A surface that mixes exposed aromatic and aliphatic side chains with charged, polar loops poses a chemical problem: a binder must cover the greasy parts without stripping water from polar groups that it cannot satisfy. The site considered here is such a surface, spread over the helices, strands and loops of an RNA-binding protein from an unclassified Candidatus Omnitrophota bacterium.

The target sequence, possibly a single domain, is: MPIIIDGWNLIRSGESDIDDIEEESIESAKKLISYLKTFQETHKDAITVVFDSSREYLDLNHDNNTALSVVPARNADEYIKKYVDEIPERQRRNLRVVSSDNDIYYYAKKSYAAPIKSEEFWHKLKFKPNRHNKLKP

The starting binder, a nanobody of 117 residues, is: QVQLVESGGGLVQAGGSLRLSCAASGIKGPIDNEAWYRQDPGKQRALVARIFPFDVQNYDDSVKGRFTISRDNAKNTVHLQMNSLKPEDTAVYYCNAPLFGGISAYWGQGTQVTVSS

Co-folded model of the target and the binder:
């Protein structure tokens, strides 16, 4: 099931596990990518994460494993809304849209996609199935 | 099944131009991104250019201003316009296309670009 993520919104959300003091840094983006790759070890989901940035994130897309796409967009809100719009309506129910920004969240909802609050998605990223070890992420 | 067929490579003099094409078939739904990679002998493939949905483009610094990636959605074809070619651009160029909703990525078989002095 495809997932599209509002990158900076997820990083700065209240349940975020990223303690980077430099907001919207390449290092915080790399840390989020690490969480997403770990999530994909147990979830066969294609992920697109969109960062509202003028920076290029070539290093984040350099490997040959393409189940995770990192998009440097000028306007992440606009990019995500267009992405939803381009999916045929009957297929949108399979698209999960991760953001706690109300504009994106309710846009996805009214478009019959499956919006997820960023805080809720962090609970999924932190979950460690089949591990009873209390050691941390 | 997804197939990627590259074309447009060849031998060209420095300062010349080539246009690479990657025709894709079997792709369903939106395409997350498509890319051109290059491979030098004995090295790993390196990203040259990537195009995301809605014409968002990204380039390796060594080709900015000289190469342009574009997509023809009607033909499911991605192009790399290579201008002001240098001998250092000599490599095998590969097309890459991940699939929307899938975890697989597909590669073409590569096309040789040779730039002579």
């Amino acid at each position: 099931m495809p997932i599209i993520i509002d990158g900076w919104n997820l990083i700065r959300s209240g349940e975020s596990d990223i303690d980077d003091i430099e907001e919207e840094s390449i290092e915080s983006a790399k840390k989020l990518i690490s969480y997403l790759k770990t999530f994909q070890e147990t979830h066969k989901d294609a992920i697109t994460v969109v960062f509202d940035s003028s920076r290029e994130y070539l290093d984040l897309n350099h490997d040959n494993n393409t189940a995770l796409s990192v998009v440097p967009a000028r306007n992440a809100d606009e990019y995500i809304k267009k992405y939803v719009d381009e999916i045929p309506e009957r297929q949108r129910r399979n698209l999960r849209v991760v953001s706690s920004d109300n504009d994106i969240y309710y846009y996805a909802k009214k478009s019959y996609a499956a919006p997820i609050k960023s805080e809720e998605f962090w609970h999924k990223l932190k979950f460690k199935p089949n591990r009873h070890n209390k050691l941390k992420p | 099944q997804v197939q990627l067929v590259e074309s447009g490579g060849g031998l060209v003099q420095a300062g010349g131009s080539l246009r690479l094409s990657c025709a894709a078939s079997g792709i369903k739904g939106p395409i997350d991104n498509e890319a051109w990679y290059r491979q030098d002998p004995g090295k790993q493939r390196a990203l040259v250019a990537r195009i995301f949905p809605f014409d968002v483009q990204n380039y390796d610094d060594s080709v900015k201003g000289r190469f342009t990636i574009s997509r023809d959605n009607a033909k499911n074809t991605v192009h790399l316009q290579m201008n002001s070619l240098k001998p250092e651009d000599t490599a095998v160029y590969y097309c890459n296309a991940p699939l929307f909703g899938g975890i697989s990525a597909y590669w073409g078989q590569g096309t040789q670009v040779t730039v002579s002095s």

Numbering runs sequentially along each chain and follows no antibody scheme. All structures are models, and their binding outcomes are predicted rather than measured.

At the start, the binder's CDR2 loop lies against target Val70, Val71 and the helix bearing Tyr79, Lys82, Tyr83 and Glu86. CDR1 hydrogen-bonds to target Ser69 and Tyr83, while CDR3 reaches target residues including Pro2, Lys44, Thr66 and Ile87. Each trial makes one substitution in the best design so far.

## Trial 1: V56W

What is the binding outcome of V56W? Binding is predicted to be impaired. Val56 in CDR2 rests against target Tyr79, and with tryptophan there the binder cannot be placed reliably. The indole may be too bulky for the space, and valine stays.

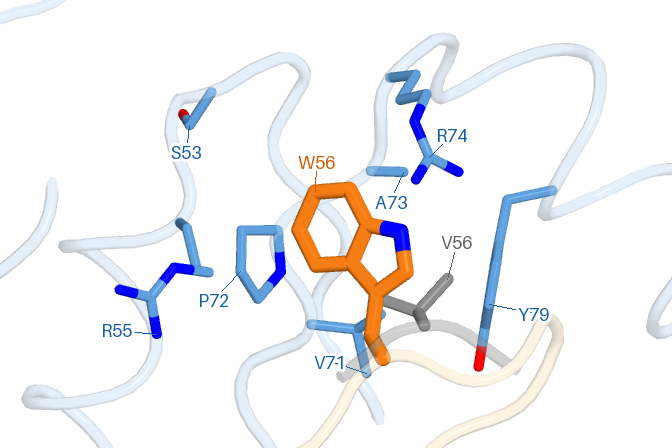
V56W, with the old side chain in gray, the new one in orange and target residues, including Val71, Pro72 and Tyr79, in blue. In every panel, a dashed line is a polar contact in that particular model; the description keeps to bonds found in a majority of the models.

## Trial 2: F54I

Does F54I bind more tightly than the best design so far? No, predicted binding is weaker. Phe54 in CDR2 spans target Tyr79, Lys82, Tyr83 and Glu86, whereas the isoleucine variant finds no convincing binding mode. A flat ring plausibly covers this helix face better than a short, branched chain, and Phe54 is retained.

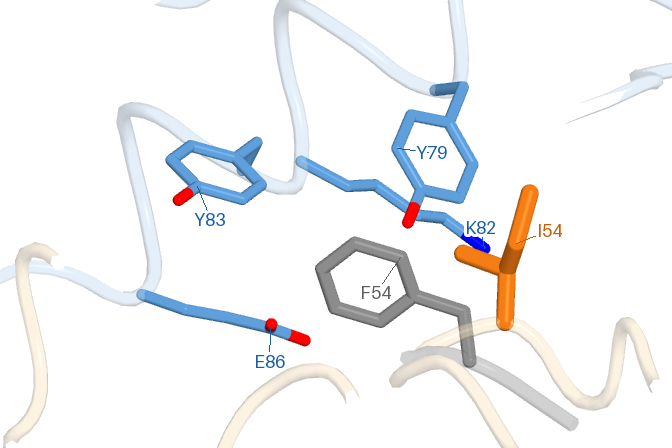
F54I beside target Tyr79, Lys82, Tyr83 and Glu86.

## Trial 3: D32I

Is D32I a gain, a loss or a wash? It is a predicted gain and is carried forward. Asp32 in CDR1 hydrogen-bonds to target Tyr83, which Ile32 only grazes, so the contacts alone do not explain the result. Perhaps desolvating the carboxylate costs more than its hydrogen bond repays.

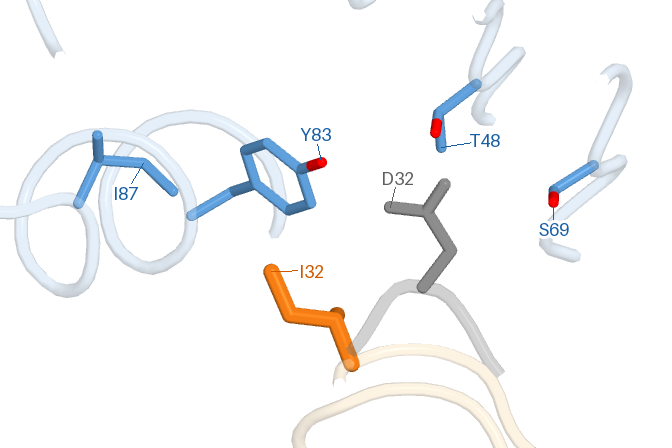
D32I with target Thr48, Ser69, Tyr83 and Ile87.

## Trial 4: N33E

How does N33E affect binding? It impairs modelled binding, so Asn33 stays. Either residue at this CDR1 position hydrogen-bonds to target Ser69. Elsewhere, however, binder Leu47 loses target Asn61, and binder Asp60 comes near the like-charged target Asp59. The longer, charged side chain may keep its bond at the expense of the surrounding fit.

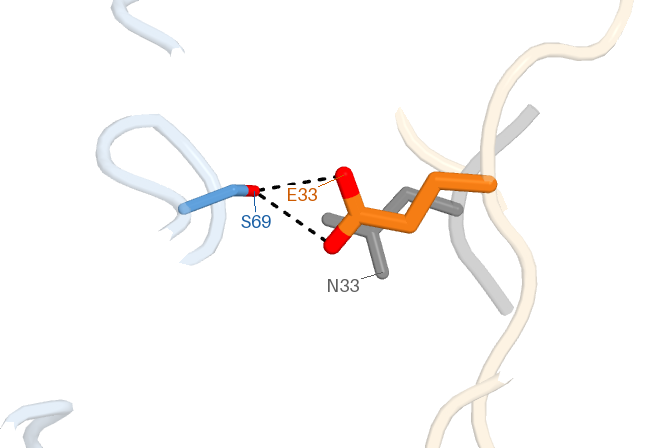
N33E next to target Ser69.

## Trial 5: I103L

Does I103L tighten binding? No, predicted binding is essentially unchanged. Ile103 in CDR3 contacts target Lys44, Asp45 and Ala67. Leucine keeps these and adds target Ala46, while binder Asn58 meets target Leu58. Either aliphatic shape appears adequate, and extra contacts need not bring a benefit. Ile103 remains.

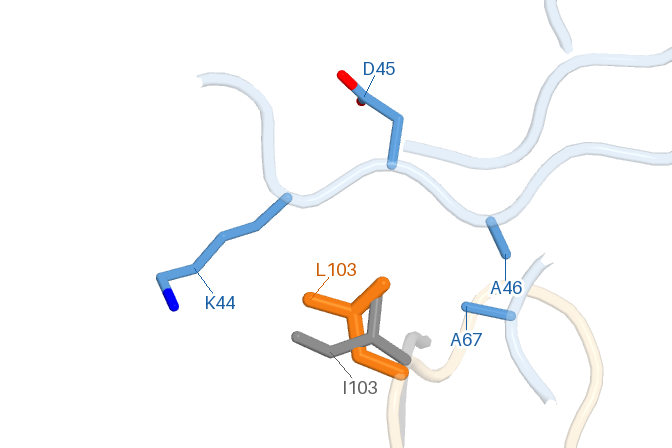
I103L among target Lys44, Asp45, Ala46 and Ala67.

## Trial 6: Y59W

Does Y59W come out as a gain, a loss or a wash? The prediction is a wash, and Tyr59 stays. This CDR2 tyrosine only brushes target Asp59, and tryptophan makes no lasting contact. The binder shifts: its Leu47 trades target Asn61 for Asp59, its Arg50 forms a salt bridge with that aspartate, and its Phe52 reaches target Pro72, while its Ile103 leaves target Ala67. These exchanges seem to cancel.

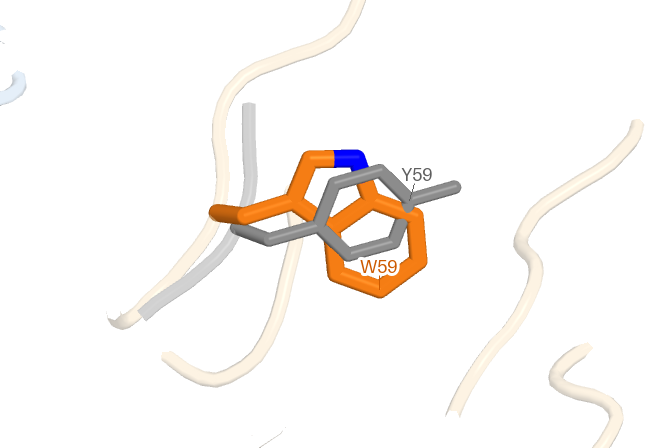
Y59W, with the old binder laid onto the new pose and no target residue near enough to draw.

## Trial 7: F100L

What does F100L do to binding? Computed binding is impaired. Phe100 in CDR3 nestles among target Pro2, Tyr83, Ile87 and Gln91, and the leucine variant yields no dependable pose. Hydrophobicity alone seems insufficient here without the ring's reach and shape. Phe100 is kept.

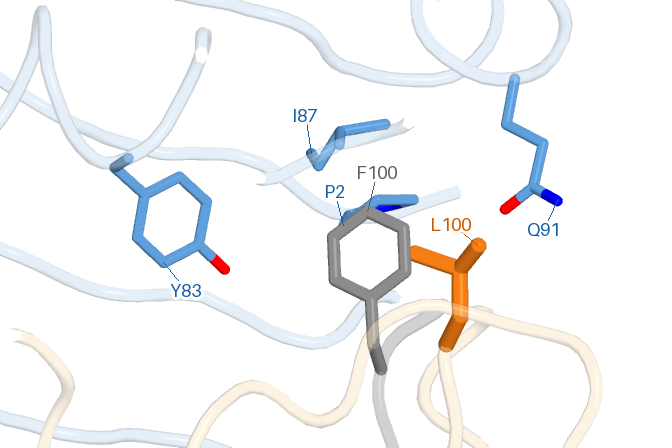
F100L among target Pro2, Tyr83, Ile87 and Gln91.

## Trial 8: F52I

Does the F52I variant hold the target more tightly? No, it is predicted to bind far more weakly. Phe52 in CDR2 lies against target Val71, and with isoleucine the binder's placement becomes uncertain. That modest contact hardly explains so large a loss, though the ring may also support its own loop. Phe52 stays.

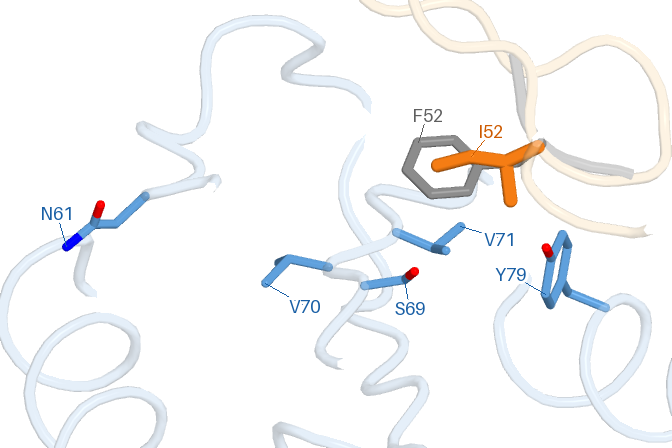
F52I with target Asn61, Ser69, Val70, Val71 and Tyr79.

## Trial 9: V56W

With Ile32 now in the binder, is V56W a gain, a loss or a wash? It is a large predicted loss. Binder Val56 now sits against target Pro72 and Tyr79, and tryptophan again leaves no trustworthy pose. A loss in both backgrounds strengthens the inference that room is limited, and valine remains.

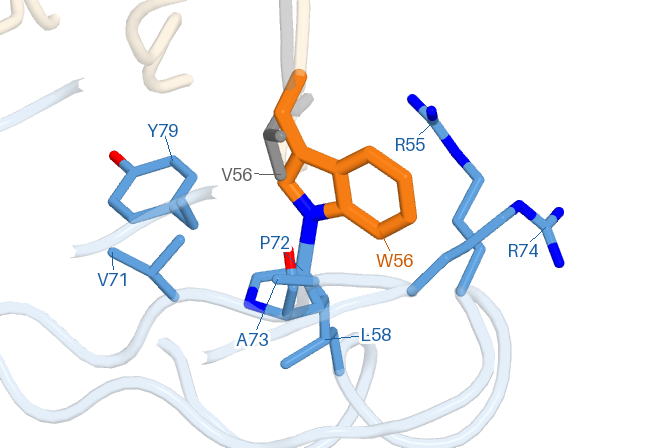
V56W near target Arg55, Pro72, Arg74 and Tyr79.

## Trial 10: G102A

How does binding respond to G102A? It is unchanged in the prediction. Glycine and alanine at this CDR3 position both merely skim target Ala46, so the added methyl group probably has little to bury. Gly102 is retained.

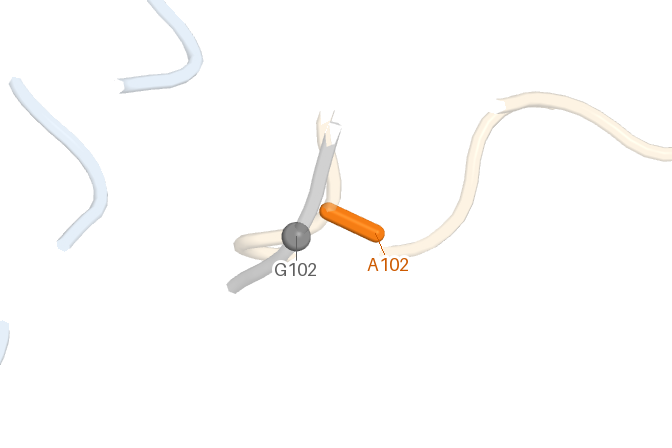
G102A, with no target residue close enough to be shown.

## Trial 11: P98K

Does P98K bind more tightly than the best design so far? Yes, predicted binding is tighter, and the substitution is kept. Pro98 in CDR3 leans on target Thr66. Lysine preserves that contact and adds a hydrogen bond to the Thr66 backbone, which proline cannot donate and which may explain the gain. Meanwhile, binder Ile32 settles against target Tyr83, and binder Ile103 loses target Asp45.

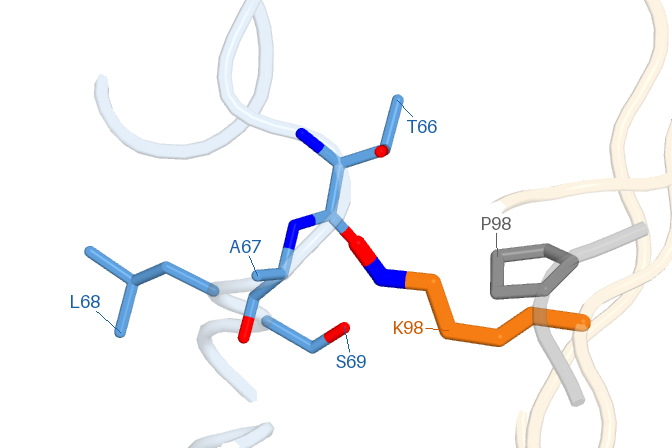
P98K alongside target Thr66, Ala67, Leu68 and Ser69.

## Trial 12: F54W

Is F54W a gain, a loss or a wash? It is a computed wash, so Phe54 stays. Tryptophan in this CDR2 position covers the same target residues: Tyr79, Lys82, Tyr83 and Glu86. Taken with F54I, this suggests that the helix suits an aromatic ring but offers nothing more to a larger one.

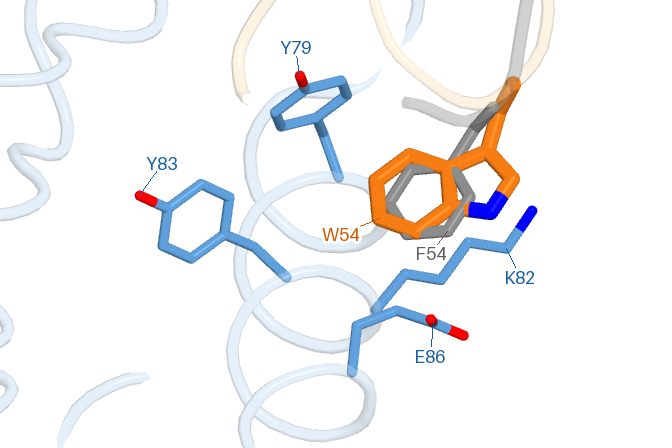
F54W against target Tyr79, Lys82, Tyr83 and Glu86.

## Trial 13: N58L

What is the effect of N58L on binding? Binding is predicted to improve, and leucine is carried forward. Asn58 in CDR2 contacts target Leu58 and Pro72 and hydrogen-bonds to target Asn61. The new leucine gives up that bond but lies against all of these residues, plus target Glu56. Nonpolar coverage appears to be worth more here than the amide's hydrogen bond.

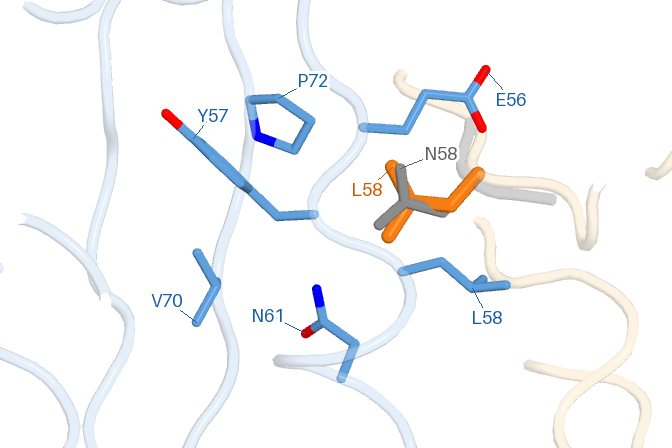
N58L with target Glu56, Leu58, Asn61 and Pro72.

## Trial 14: R50Y

Does R50Y give tighter binding? No, modelled binding is weaker, and Arg50 stays. This CDR2 arginine makes only glancing contact with target Asn61. Tyrosine presses against that residue, but binder Leu58 loses its own contact with it. The ring may displace a better partner, and losing a positive charge near an acidic target loop may also matter.

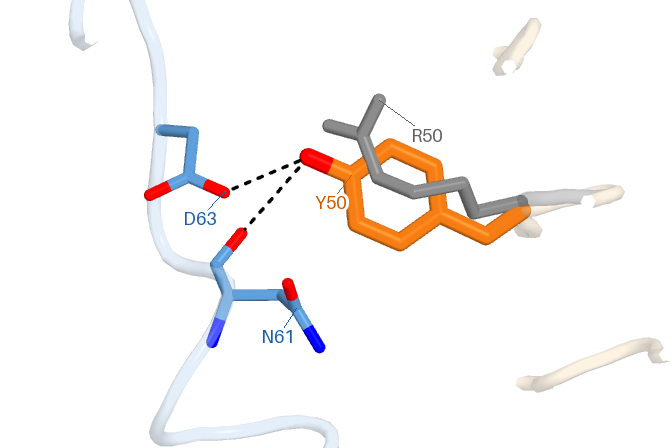
R50Y near target Asn61 and Asp63.

## Trial 15: F54N

Does F54N amount to a gain, a loss or a wash? It is a predicted loss. Of the target helix residues under binder Phe54, asparagine retains only Tyr79, and the pose moves. Binder Asn33 switches its hydrogen bond from target Ser69 to Asn64, and binder Pro30 moves from target Pro88 to Glu86. Binder Ile32 gains target Ser69, while binder Leu47 loses target Leu58. The ring apparently helps hold the interface in register, and it is kept.

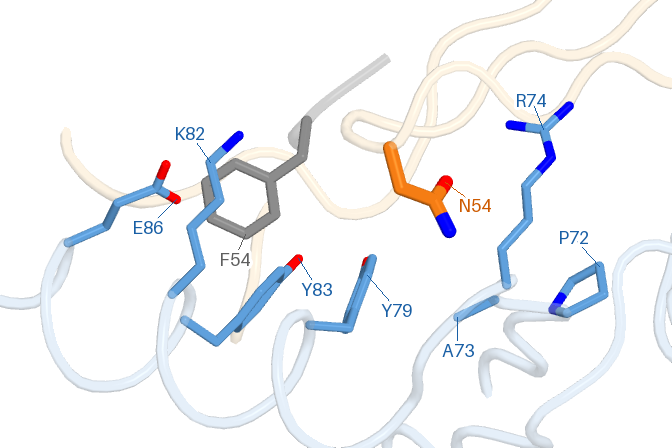
F54N with target residues including Tyr79, Lys82, Tyr83 and Glu86.

## Trial 16: P53L

What is the binding outcome of P53L? Predicted binding improves greatly, and the substitution is kept. Pro53 in CDR2 scarcely reaches target Tyr79, whereas leucine lies against target Tyr83 and Glu86. Binder Phe52 picks up target Val70 and binder Phe100 picks up target Tyr83, although binder Phe54 gives up target Glu86. Leucine probably fills unused space along the helix, and removing proline may also let the loop settle.

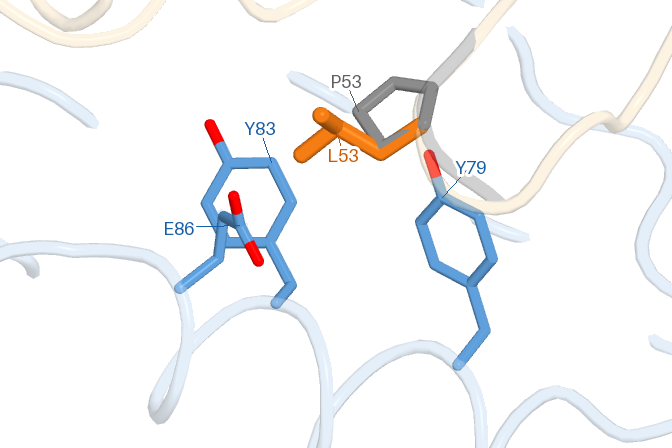
P53L beside target Tyr79, Tyr83 and Glu86.

## The resulting design

The best design overall carries D32I+P53L+N58L+P98K. It is predicted to bind far better than the starting nanobody, and its interface is modelled with confidence.

Its sequence is: QVQLVESGGGLVQAGGSLRLSCAASGIKGPIINEAWYRQDPGKQRALVARIFLFDVQLYDDSVKGRFTISRDNAKNTVHLQMNSLKPEDTAVYYCNAKLFGGISAYWGQGTQVTVSS

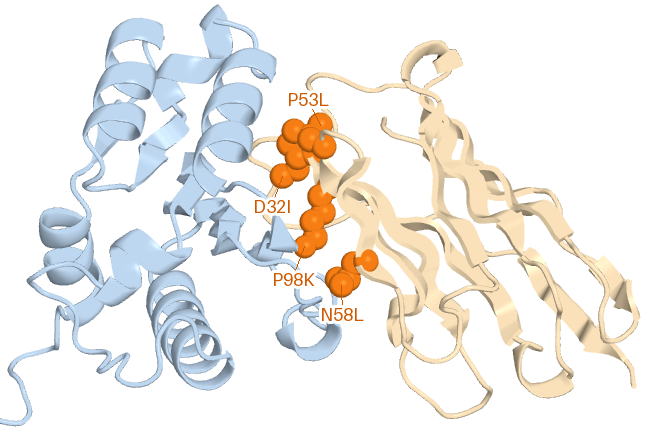
The whole final complex, with the target in pale blue, the binder in pale orange and the side chains of D32I+P53L+N58L+P98K as orange spheres.

## What this target wants

The predictions favor a broad hydrophobic surface built around the binder's aromatic rings. Phe52 covers target Val70 and Val71, Phe54 covers target Tyr79, Lys82 and Tyr83, and Phe100 sits among target Pro2, Tyr83, Ile87, Gln91 and Leu95. Tryptophan serves about as well at binder position 54.

Around those rings, the models favor aliphatic binder side chains: Ile32 and especially Leu53 against target Tyr83, a compact Val56 by target Pro72 and Tyr79, and Leu58 against target Glu56 and Asn61. Either isoleucine or leucine suits binder position 103.

The favored polar residues have specific partners. In the final model, binder Lys98 hydrogen-bonds to the backbone of target Thr66 and Leu68 and shares target Ser69 with the binder's neutral Asn33. Framework Lys64 forms a salt bridge with target Glu56.

The predictions argue against replacing the rings at binder positions 52, 54 and 100 with smaller nonaromatic side chains, and against tryptophan at 56, glutamate at 33 or tyrosine at 50. They show no reward for the added bulk tried at 59 and 102, where the binder hardly meets the target.